# Editing a minibinder against an Adhaeribacter DUF4907 protein

The target was a DUF4907 domain-containing protein from Adhaeribacter.

Target sequence: MLKTFKSLLLLTFVFSMITGCEGLEKTDKIRSEVLTEVKGKSLVYEMYLTGLDKYRYVYKLAGPQDTTQLFETSFTDASGNYASMELEQTRKGLKIILDRPIEKQTKTVEGVTFELEGTK

Starting binder: EPAYKKTLKKIEKGADEVLEKLKKGKIVPVKIFPFAGKYSEKELKELKEELLKIKKKYLKKGIYISFLFDDNPYRSPGDKNLIVLIKPVPKNQ

Modelled complex:
């Protein structure tokens, strides 16, 4: 009984170490914020920590019945933790401007054109 | 002057910038910016008290400010970001 219990504890500890290594690649949502409302839906950004100095930013348009993913962009350095953004209204919709260099993306949903862009 | 007071001044400047952009028309300015730092328990308490005053001040002007202290579990334990979200209050401005 005691030897079996000690073996089980050791096995649990080993599993925790193995899971811990795989947990370094685990995707965790660190933050979620509603940026603004658009035609009864919420424009939401989410930041995921996906590894050491690896960050994923996801932009979604969330409604009562459905959620549409608009954009995804990633950073592979520590500065990704500190990215800031501004939101500007455009003639056809909304522009999201990050203070990091990123690839420009555009998507139109229900007549609203969303843009994601960076800076130098 | 303590370093967190410089952070408070930058937050107020950012809120004033949002307010000025809002007054200029159809711009829907939202700012999210981080301030990285380590704070003593005393400094953290003082900072949180001042942030609540700033939040109330700008809410009266139609500006919502939220504050989140955020950890990065893959970096130094105890390092914190102060994440500041500044946006106009919906509808009635």
């Amino acid at each position: 009984m005691l030897k079996t219990f000690k073996s089980l504890l050791l096995l649990t500890f080993v599993f925790s170490m193995i899971t811990g290594c795989e947990g370094l690649e685990k995707t965790d949502k660190i933050r979620s914020e509603v940026l603004t409302e658009v035609k009864g839906k919420s424009l939401v950004y989410e930041m995921y920590l996906t590894g050491l100095d690896k960050y994923r930013y996801v932009y979604k348009l969330a409604g009562p019945q459905d959620t549409t993913q608009l954009f995804e962009t990633s950073f592979t350095d520590a500065s990704g933790n500190y990215a800031s953004m501004e939101l500007e209204q455009t003639r056809k919709g909304l522009k999201i401007i990050l203070d990091r260099p990123i690839e420009k993306q555009t998507k139109t949903v229900e007549g609203v054109t969303f843009e994601l862009e960076g800076t130098k | 002057e303590p370093a967190y007071k410089k952070t408070l001044k930058k937050i107020e400047k950012g809120a004033d910038e949002v307010l000025e952009k809002l007054k200029k028309g159809k711009i829907v300015p939202v700012k999210i910016f981080p301030f990285a730092g380590k704070y003593s328990e005393k400094e953290l308490k003082e900072l949180k008290e001042e942030l609540l005053k700033i939040k109330k001040k700008y809410l009266k002007k139609g500006i919502y400010i939220s504050f989140l202290f955020d950890d990065n579990p893959y970096r130094s334990p105890g390092d914190k970001n102060l994440i500041v979200l500044i946006k106009p209050v919906p509808k009635n401005q």

All structures and changes in binding were predicted by a computational model, not measured.

## Design 1: Tyr74Met + Asn81Phe

In the starting binder, which served as the reference, loop residue Tyr74 lay against target Leu49, Gly51 and Leu52, while Asn81 in strand 3 touched target Tyr82. Substituting methionine and phenylalanine was predicted to be neutral, so neither edit was kept. The variant could not be placed reliably, leaving its contacts unknown.

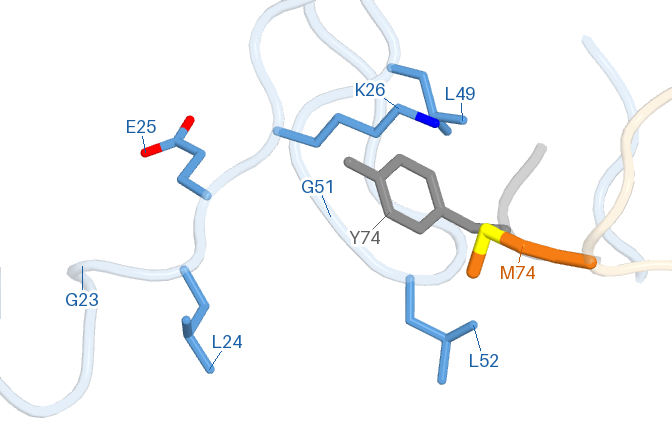
Tyr74Met, with the old side chain gray, the new one orange, and target residues including Leu49, Gly51 and Leu52 blue. Only one of the repeated predictions is pictured each time, with dashes for its possible hydrogen bonds; the description keeps to bonds found in a majority of the models.

## Design 2: Pro34Ala + Leu47Ala

Alanine replaced both Pro34, which rested on target Tyr82 from strand 1, and Leu47, a helix 2 residue without lasting target contact. The modelled interaction got much stronger, and this design became the reference. Ala34 still touched Tyr82 and added a hydrogen bond from its backbone to target Ser84. Restoring the amide hydrogen that proline lacks may have helped, although Leu47Ala could also have contributed.

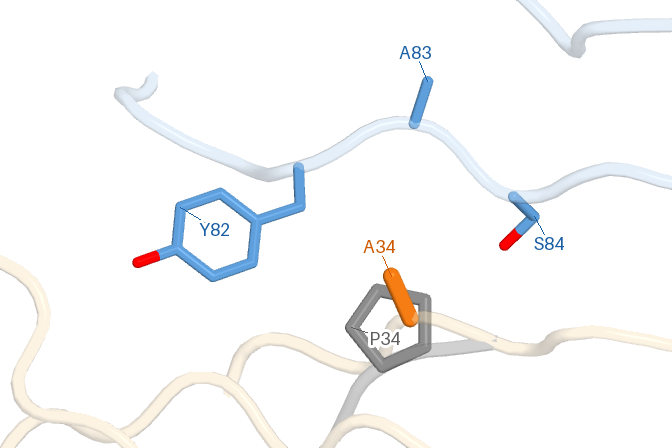
Pro34Ala beside target Tyr82, Ala83 and Ser84.

## Design 3: Ile32Lys + Tyr74His

Binder Ile32, in strand 1, sat among target Leu35, Tyr45 and Met85 and paired with the Met85 backbone. Binder Tyr74 touched target Leu49, Gly51 and Leu52. With lysine and histidine in their places, the design came out far behind in the prediction. No dependable pose emerged, but placing a charge among largely nonpolar side chains was a plausible cost.

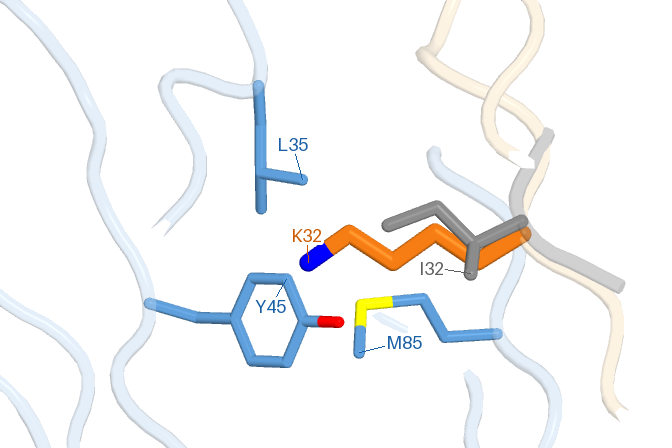
Ile32Lys laid onto the reference pose, with target Leu35, Tyr45 and Met85.

## Design 4: Lys31Leu + Arg75Phe

These edits removed positive charges from the binder: Lys31 in strand 1 formed a salt bridge with target Glu86, and loop residue Arg75 touched target Ser79. The pair was predicted to be very harmful. Leucine cannot make that salt bridge, which may have mattered, though the new binding geometry was uncertain.

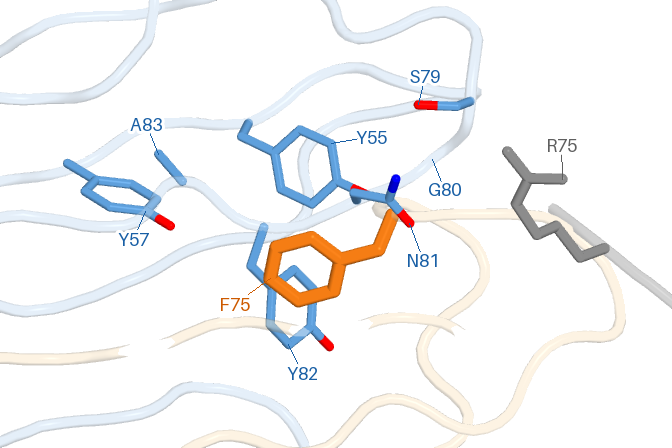
Arg75Phe laid onto the reference pose, with target residues including Ser79, Gly80 and Asn81.

## Design 5: Leu68Val + Tyr74Lys

Leu68, in strand 2 against target Arg31, was shortened to valine, and lysine replaced Tyr74 beside target Leu49, Gly51 and Leu52. This design was expected to be a stronger binder and became the reference. Val68 still met Arg31, while Lys74 now lay against target Asp53. Less bulk at 68 or a positive charge near the aspartate could explain the gain.

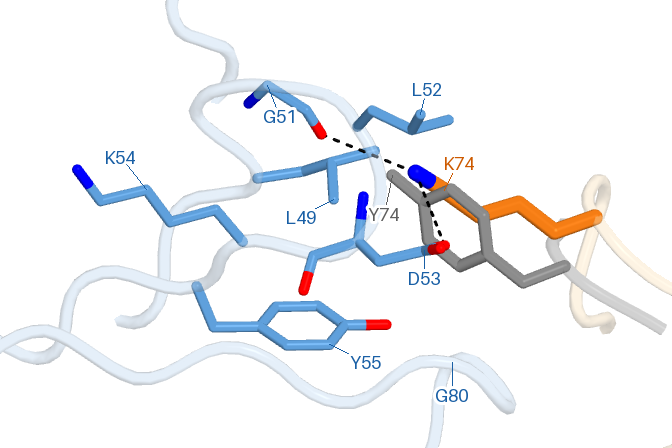
Tyr74Lys with target residues including Leu49, Leu52 and Asp53.

## Design 6: Val68Tyr + Arg75Thr

Binder Val68 touched target Arg31, and binder Arg75 now hydrogen-bonded to the target's Asn81 and Ser79 backbone. With tyrosine and threonine substituted, the modelled interaction got much weaker. Tyr68 hydrogen-bonded to Arg31, but binder Asp70 lost its salt bridge to that arginine, and Thr75 made no lasting contact. Crowding by the ring or loosening of the loop may have been responsible.

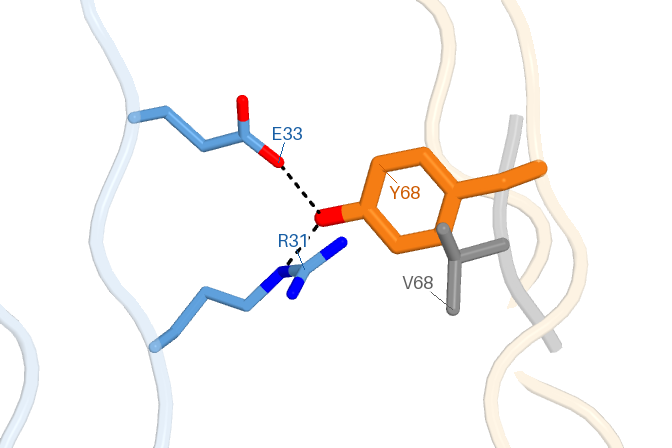
Val68Tyr beside target Arg31 and Glu33.

## Design 7: Ala34Leu + Lys87Arg

Leucine replaced binder Ala34, which touched target Tyr82 and Ala83 and bonded to Ser84. Arginine replaced Lys87 in strand 3, which grazed target Val34 and Leu35. Together they were predicted to be strongly deleterious. Arg87 bonded to the Val34 backbone, but Leu34 retained only Tyr82, and the binder shifted, parting its Asp70 from target Arg31. Position 34 probably had little spare room.

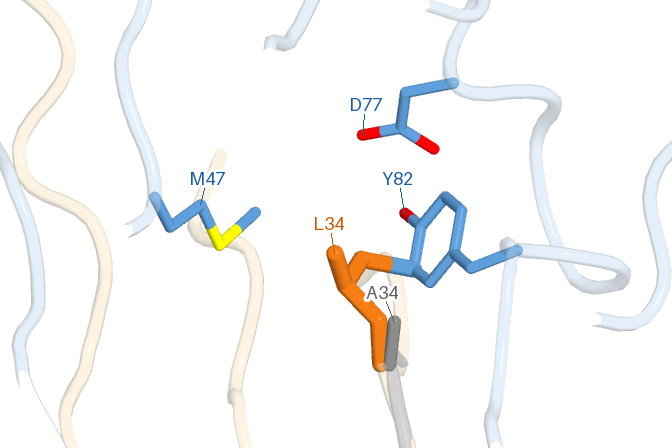
Ala34Leu with target Met47, Asp77 and Tyr82, the old binder laid onto the new pose.

## Design 8: Phe33Ala + Arg75Tyr

Phe33 in strand 1, which only brushed target Ser84, became alanine, while Arg75, bonded to target Ser79 and Asn81, became tyrosine. A much weaker binder was expected. It adopted a different pose, with Ala33 on target Tyr82 and Tyr75 unengaged. Losing the arginine's hydrogen bonds may again have contributed.

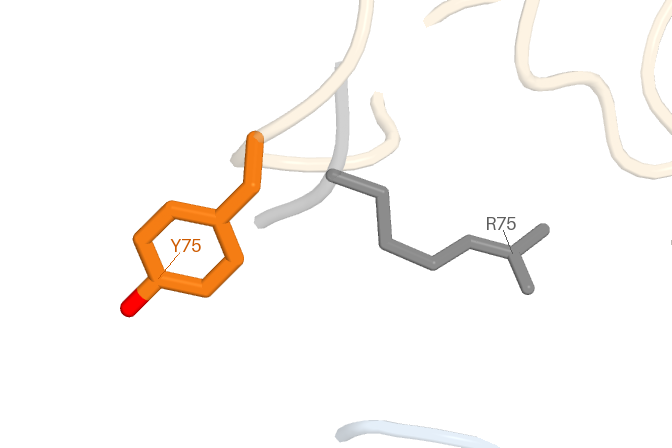
Arg75Tyr, with the old binder laid onto the new pose.

## Design 9: Pro29Ala + Ala34Glu

Both edits lay in binder strand 1, where Pro29 had no regular partner and Ala34 met target Tyr82, Ala83 and Ser84. In the prediction, this design came out far behind. Glu34 reached target Tyr57 with a hydrogen bond, but the binder moved, losing Val30's backbone pairing with target Leu87 and Asp70's salt bridge to target Arg31. This again suggested that larger residues fitted poorly at 34.

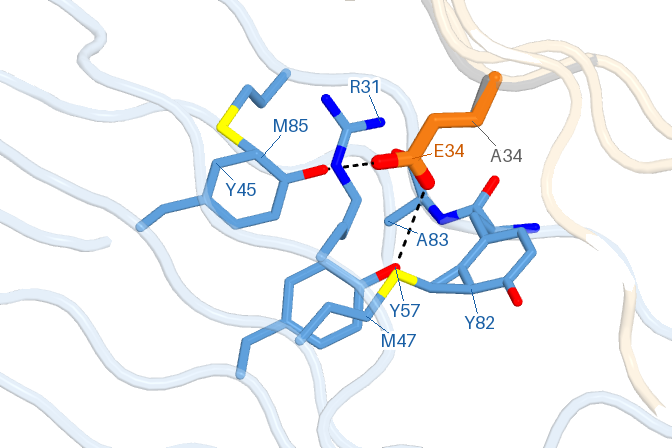
Ala34Glu in the new pose, with target residues including Tyr57, Tyr82 and Ala83.

## Design 10: Asn72Gln + Ile83Glu

Binder loop residue Asn72 hydrogen-bonded to the backbone of target Ser79 and Gly80, and Ile83 in strand 3 lay against target Arg31 and Tyr82. Lengthening the first and charging the second was predicted to be very harmful. Without a trustworthy pose, contacts could not explain the result.

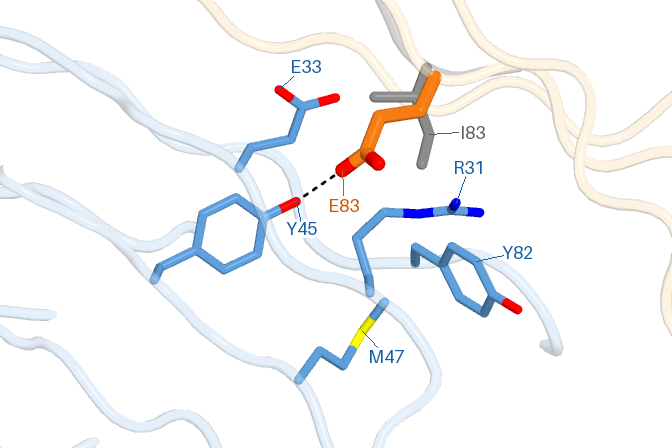
Ile83Glu with target residues including Arg31, Glu33 and Tyr82.

## Design 11: Lys26Arg + Phe33Arg

Arginine replaced binder loop residue Lys26 and strand residue Phe33, which made glancing contact with target Gln89 and Ser84, respectively. The modelled interaction got far weaker. Neither arginine found a partner, and a shift separated binder Ala34 from target Ala83 and binder Asp70 from target Arg31. The effect seemed indirect, perhaps because Phe33 had supported the binder's own structure.

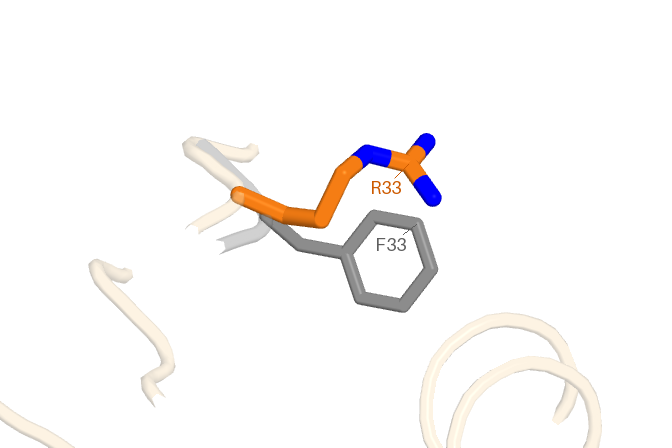
Phe33Arg, with the old binder laid onto the new pose.

## Design 12: Pro29Ile + Val68Ser

Binder Pro29, which did not consistently touch the target, became isoleucine, and Val68, against target Arg31, became serine. The edits were predicted to be highly beneficial and were carried into a new reference. Ile29 paired with the backbone of target Leu87 and lay against Leu87 and Gln89, while Ser68 hydrogen-bonded to Arg31.

As the pose shifted, binder Ile27 paired with the backbone of target Gln89 and binder Lys21 gained a salt bridge to target Glu88, although Ala34 lost its bond to target Ser84. Removing proline probably let the strand pairing extend, but the serine's share could not be separated.

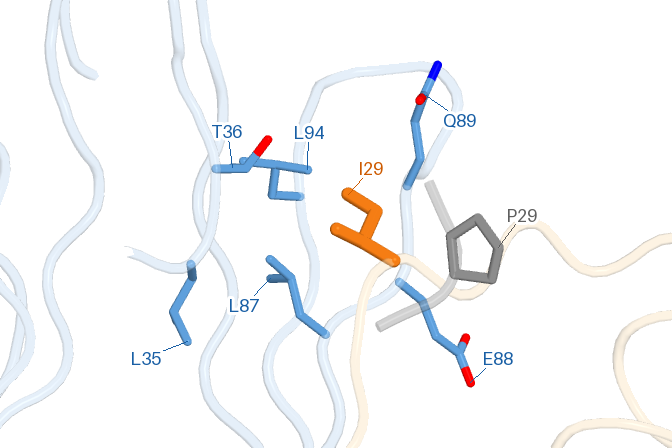
Pro29Ile with target residues including Leu87, Glu88 and Gln89.

## Design 13: Val30Ile + Phe35Tyr

These conservative edits enlarged two strand 1 residues. Val30 touched target Leu35 and Leu87 and paired with the latter's backbone, while Phe35 skimmed target Tyr82. The design came out behind in the prediction. It docked differently, with Ile30 on Tyr82 and the Tyr35 backbone bonded to target Ser79. Even small additions may have upset the fit between the strands.

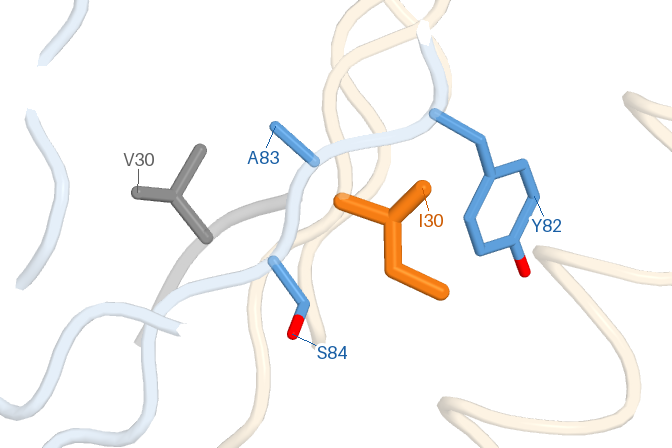
Val30Ile in the new pose, with target Tyr82, Ala83 and Ser84.

## Design 14: Ile29Lys + Lys31Glu

Lysine replaced binder Ile29 beside target Leu87 and Gln89, and glutamate reversed the charge of Lys31, a salt-bridge partner of target Glu86. The result was expected to be a much weaker binder. Lys29 preserved the backbone pairing, but Glu31 sat near Glu86, and binder Lys21 lost its bridge to target Glu88 as the pose shifted. Repulsion between the glutamates was a likely contributor.

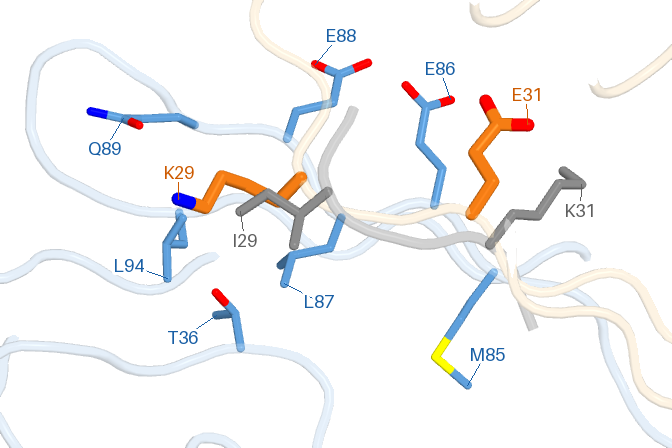
Ile29Lys + Lys31Glu with target residues including Glu86, Leu87 and Gln89.

## Design 15: Lys21Phe + Asp70Ala

Lys21 in binder helix 1 formed salt bridges with target Glu86 and Glu88, as Asp70 in strand 2 did with target Arg31. Making both nonpolar was predicted to be strongly deleterious. Phe21 had no lasting partner, Ala70 touched target Tyr82, and the displaced binder lost Ile27's pairing with target Gln89. The complementary charges had probably helped hold it in position.

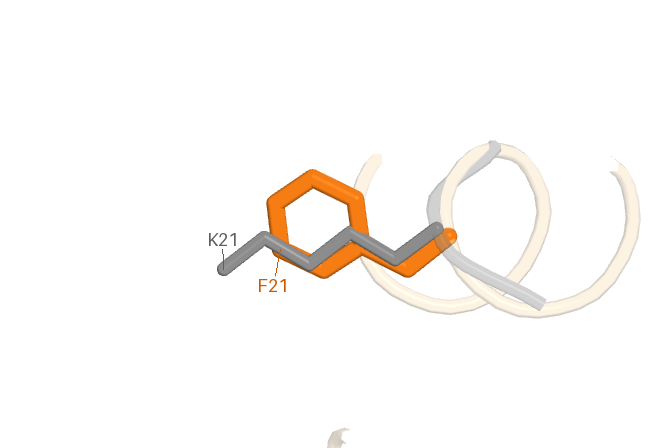
Lys21Phe, with the old binder laid onto the new pose.

## Design 16: Ile29Met + Asn81Phe

Binder Ile29, against target Leu87 and Gln89, became methionine, and binder Asn81, hydrogen-bonded to target Tyr82, became phenylalanine. The modelled interaction got much weaker. Met29 additionally reached target Thr36, Glu88 and Leu94, but Phe81 touched Tyr82 without the hydrogen bond, and binder Val30 and Ile32 lost some packing. Wider contact at the edge apparently did not repay those losses.

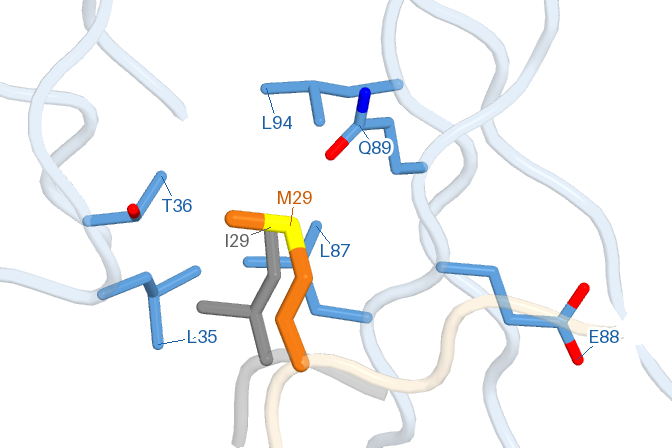
Ile29Met with target residues including Thr36, Leu87 and Leu94.

## Design 17: Lys31Leu + Ile32Leu

Leucine replaced both binder Lys31, the partner of target Glu86, and Ile32, which met target Glu33, Tyr45 and Met85. This was predicted to be harmful. Leu31 touched Glu86 without a salt bridge, and in a shifted pose Leu32 kept its backbone pairing but packed only against Tyr45. Either the lost charge or the altered branching might have been responsible.

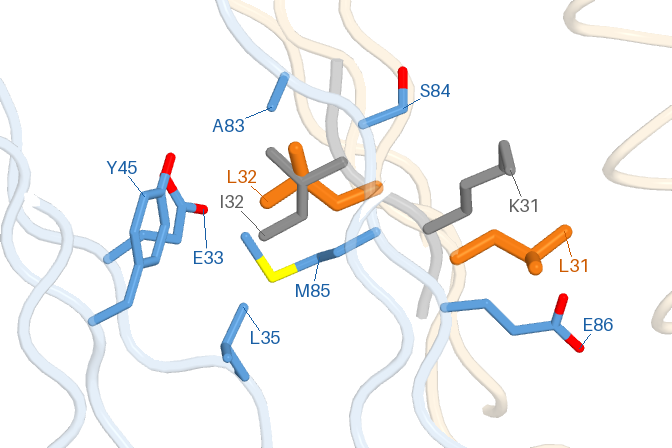
Lys31Leu + Ile32Leu with target residues including Tyr45, Met85 and Glu86.

## Design 18: Val30Ala + Ile32Thr

Smaller residues replaced binder Val30, against target Leu35 and Leu87, and Ile32, against target Glu33, Tyr45 and Met85. The design came out far behind in the prediction. Both positions kept their backbone pairing, but of their side-chain contacts only that with Met85 survived. Strand pairing thus seemed to need nonpolar packing alongside it.

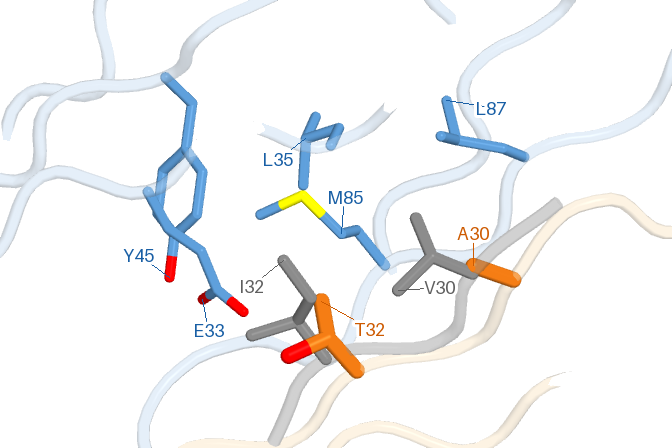
Val30Ala + Ile32Thr with target residues including Leu35, Tyr45, Met85 and Leu87.

## Pro29Ile + Pro34Ala + Leu47Ala + Leu68Ser + Tyr74Lys

Design 12, which accumulated these edits, was the best overall. It was expected to be a much stronger binder than the start, and its interface was modelled with confidence.

Final binder: EPAYKKTLKKIEKGADEVLEKLKKGKIVIVKIFAFAGKYSEKELKEAKEELLKIKKKYLKKGIYISFSFDDNPKRSPGDKNLIVLIKPVPKNQ

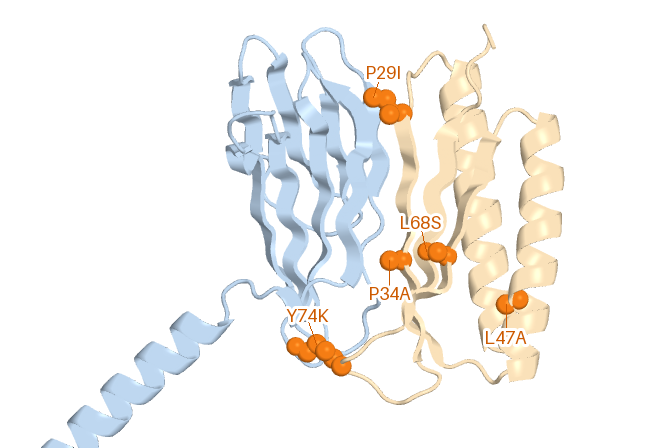
The final complex, with the target pale blue, the binder pale orange and side chains that differ from the start as orange spheres.

## What the predictions favored

Because edits came in pairs, preferences at single positions remained inferences. The predictions favored a binder strand whose backbone at 27, 29, 30 and 32 paired with target Gln89, Leu87 and Met85, without proline at 29 or 34. Branched nonpolar side chains, Ile29, Val30 and Ile32, supplied the packing, and small Ala34 fitted against target Met47 and Tyr82.

Around that strand they favored complementary polar groups: binder Lys21 and Lys31 at the target's acidic Glu86 and Glu88 patch, Asp70 and small Ser68 at target Arg31, and binder Asn81 at target Tyr82. Lysine was accepted at binder position 74, whereas every design that replaced Arg75 or Phe33 came out far behind in the prediction.

The changes to avoid were added bulk at binder positions 34 or 68, smaller or polar side chains at 30 and 32, and removal or reversal of the charges that formed salt bridges with target Glu86, Glu88 and Arg31.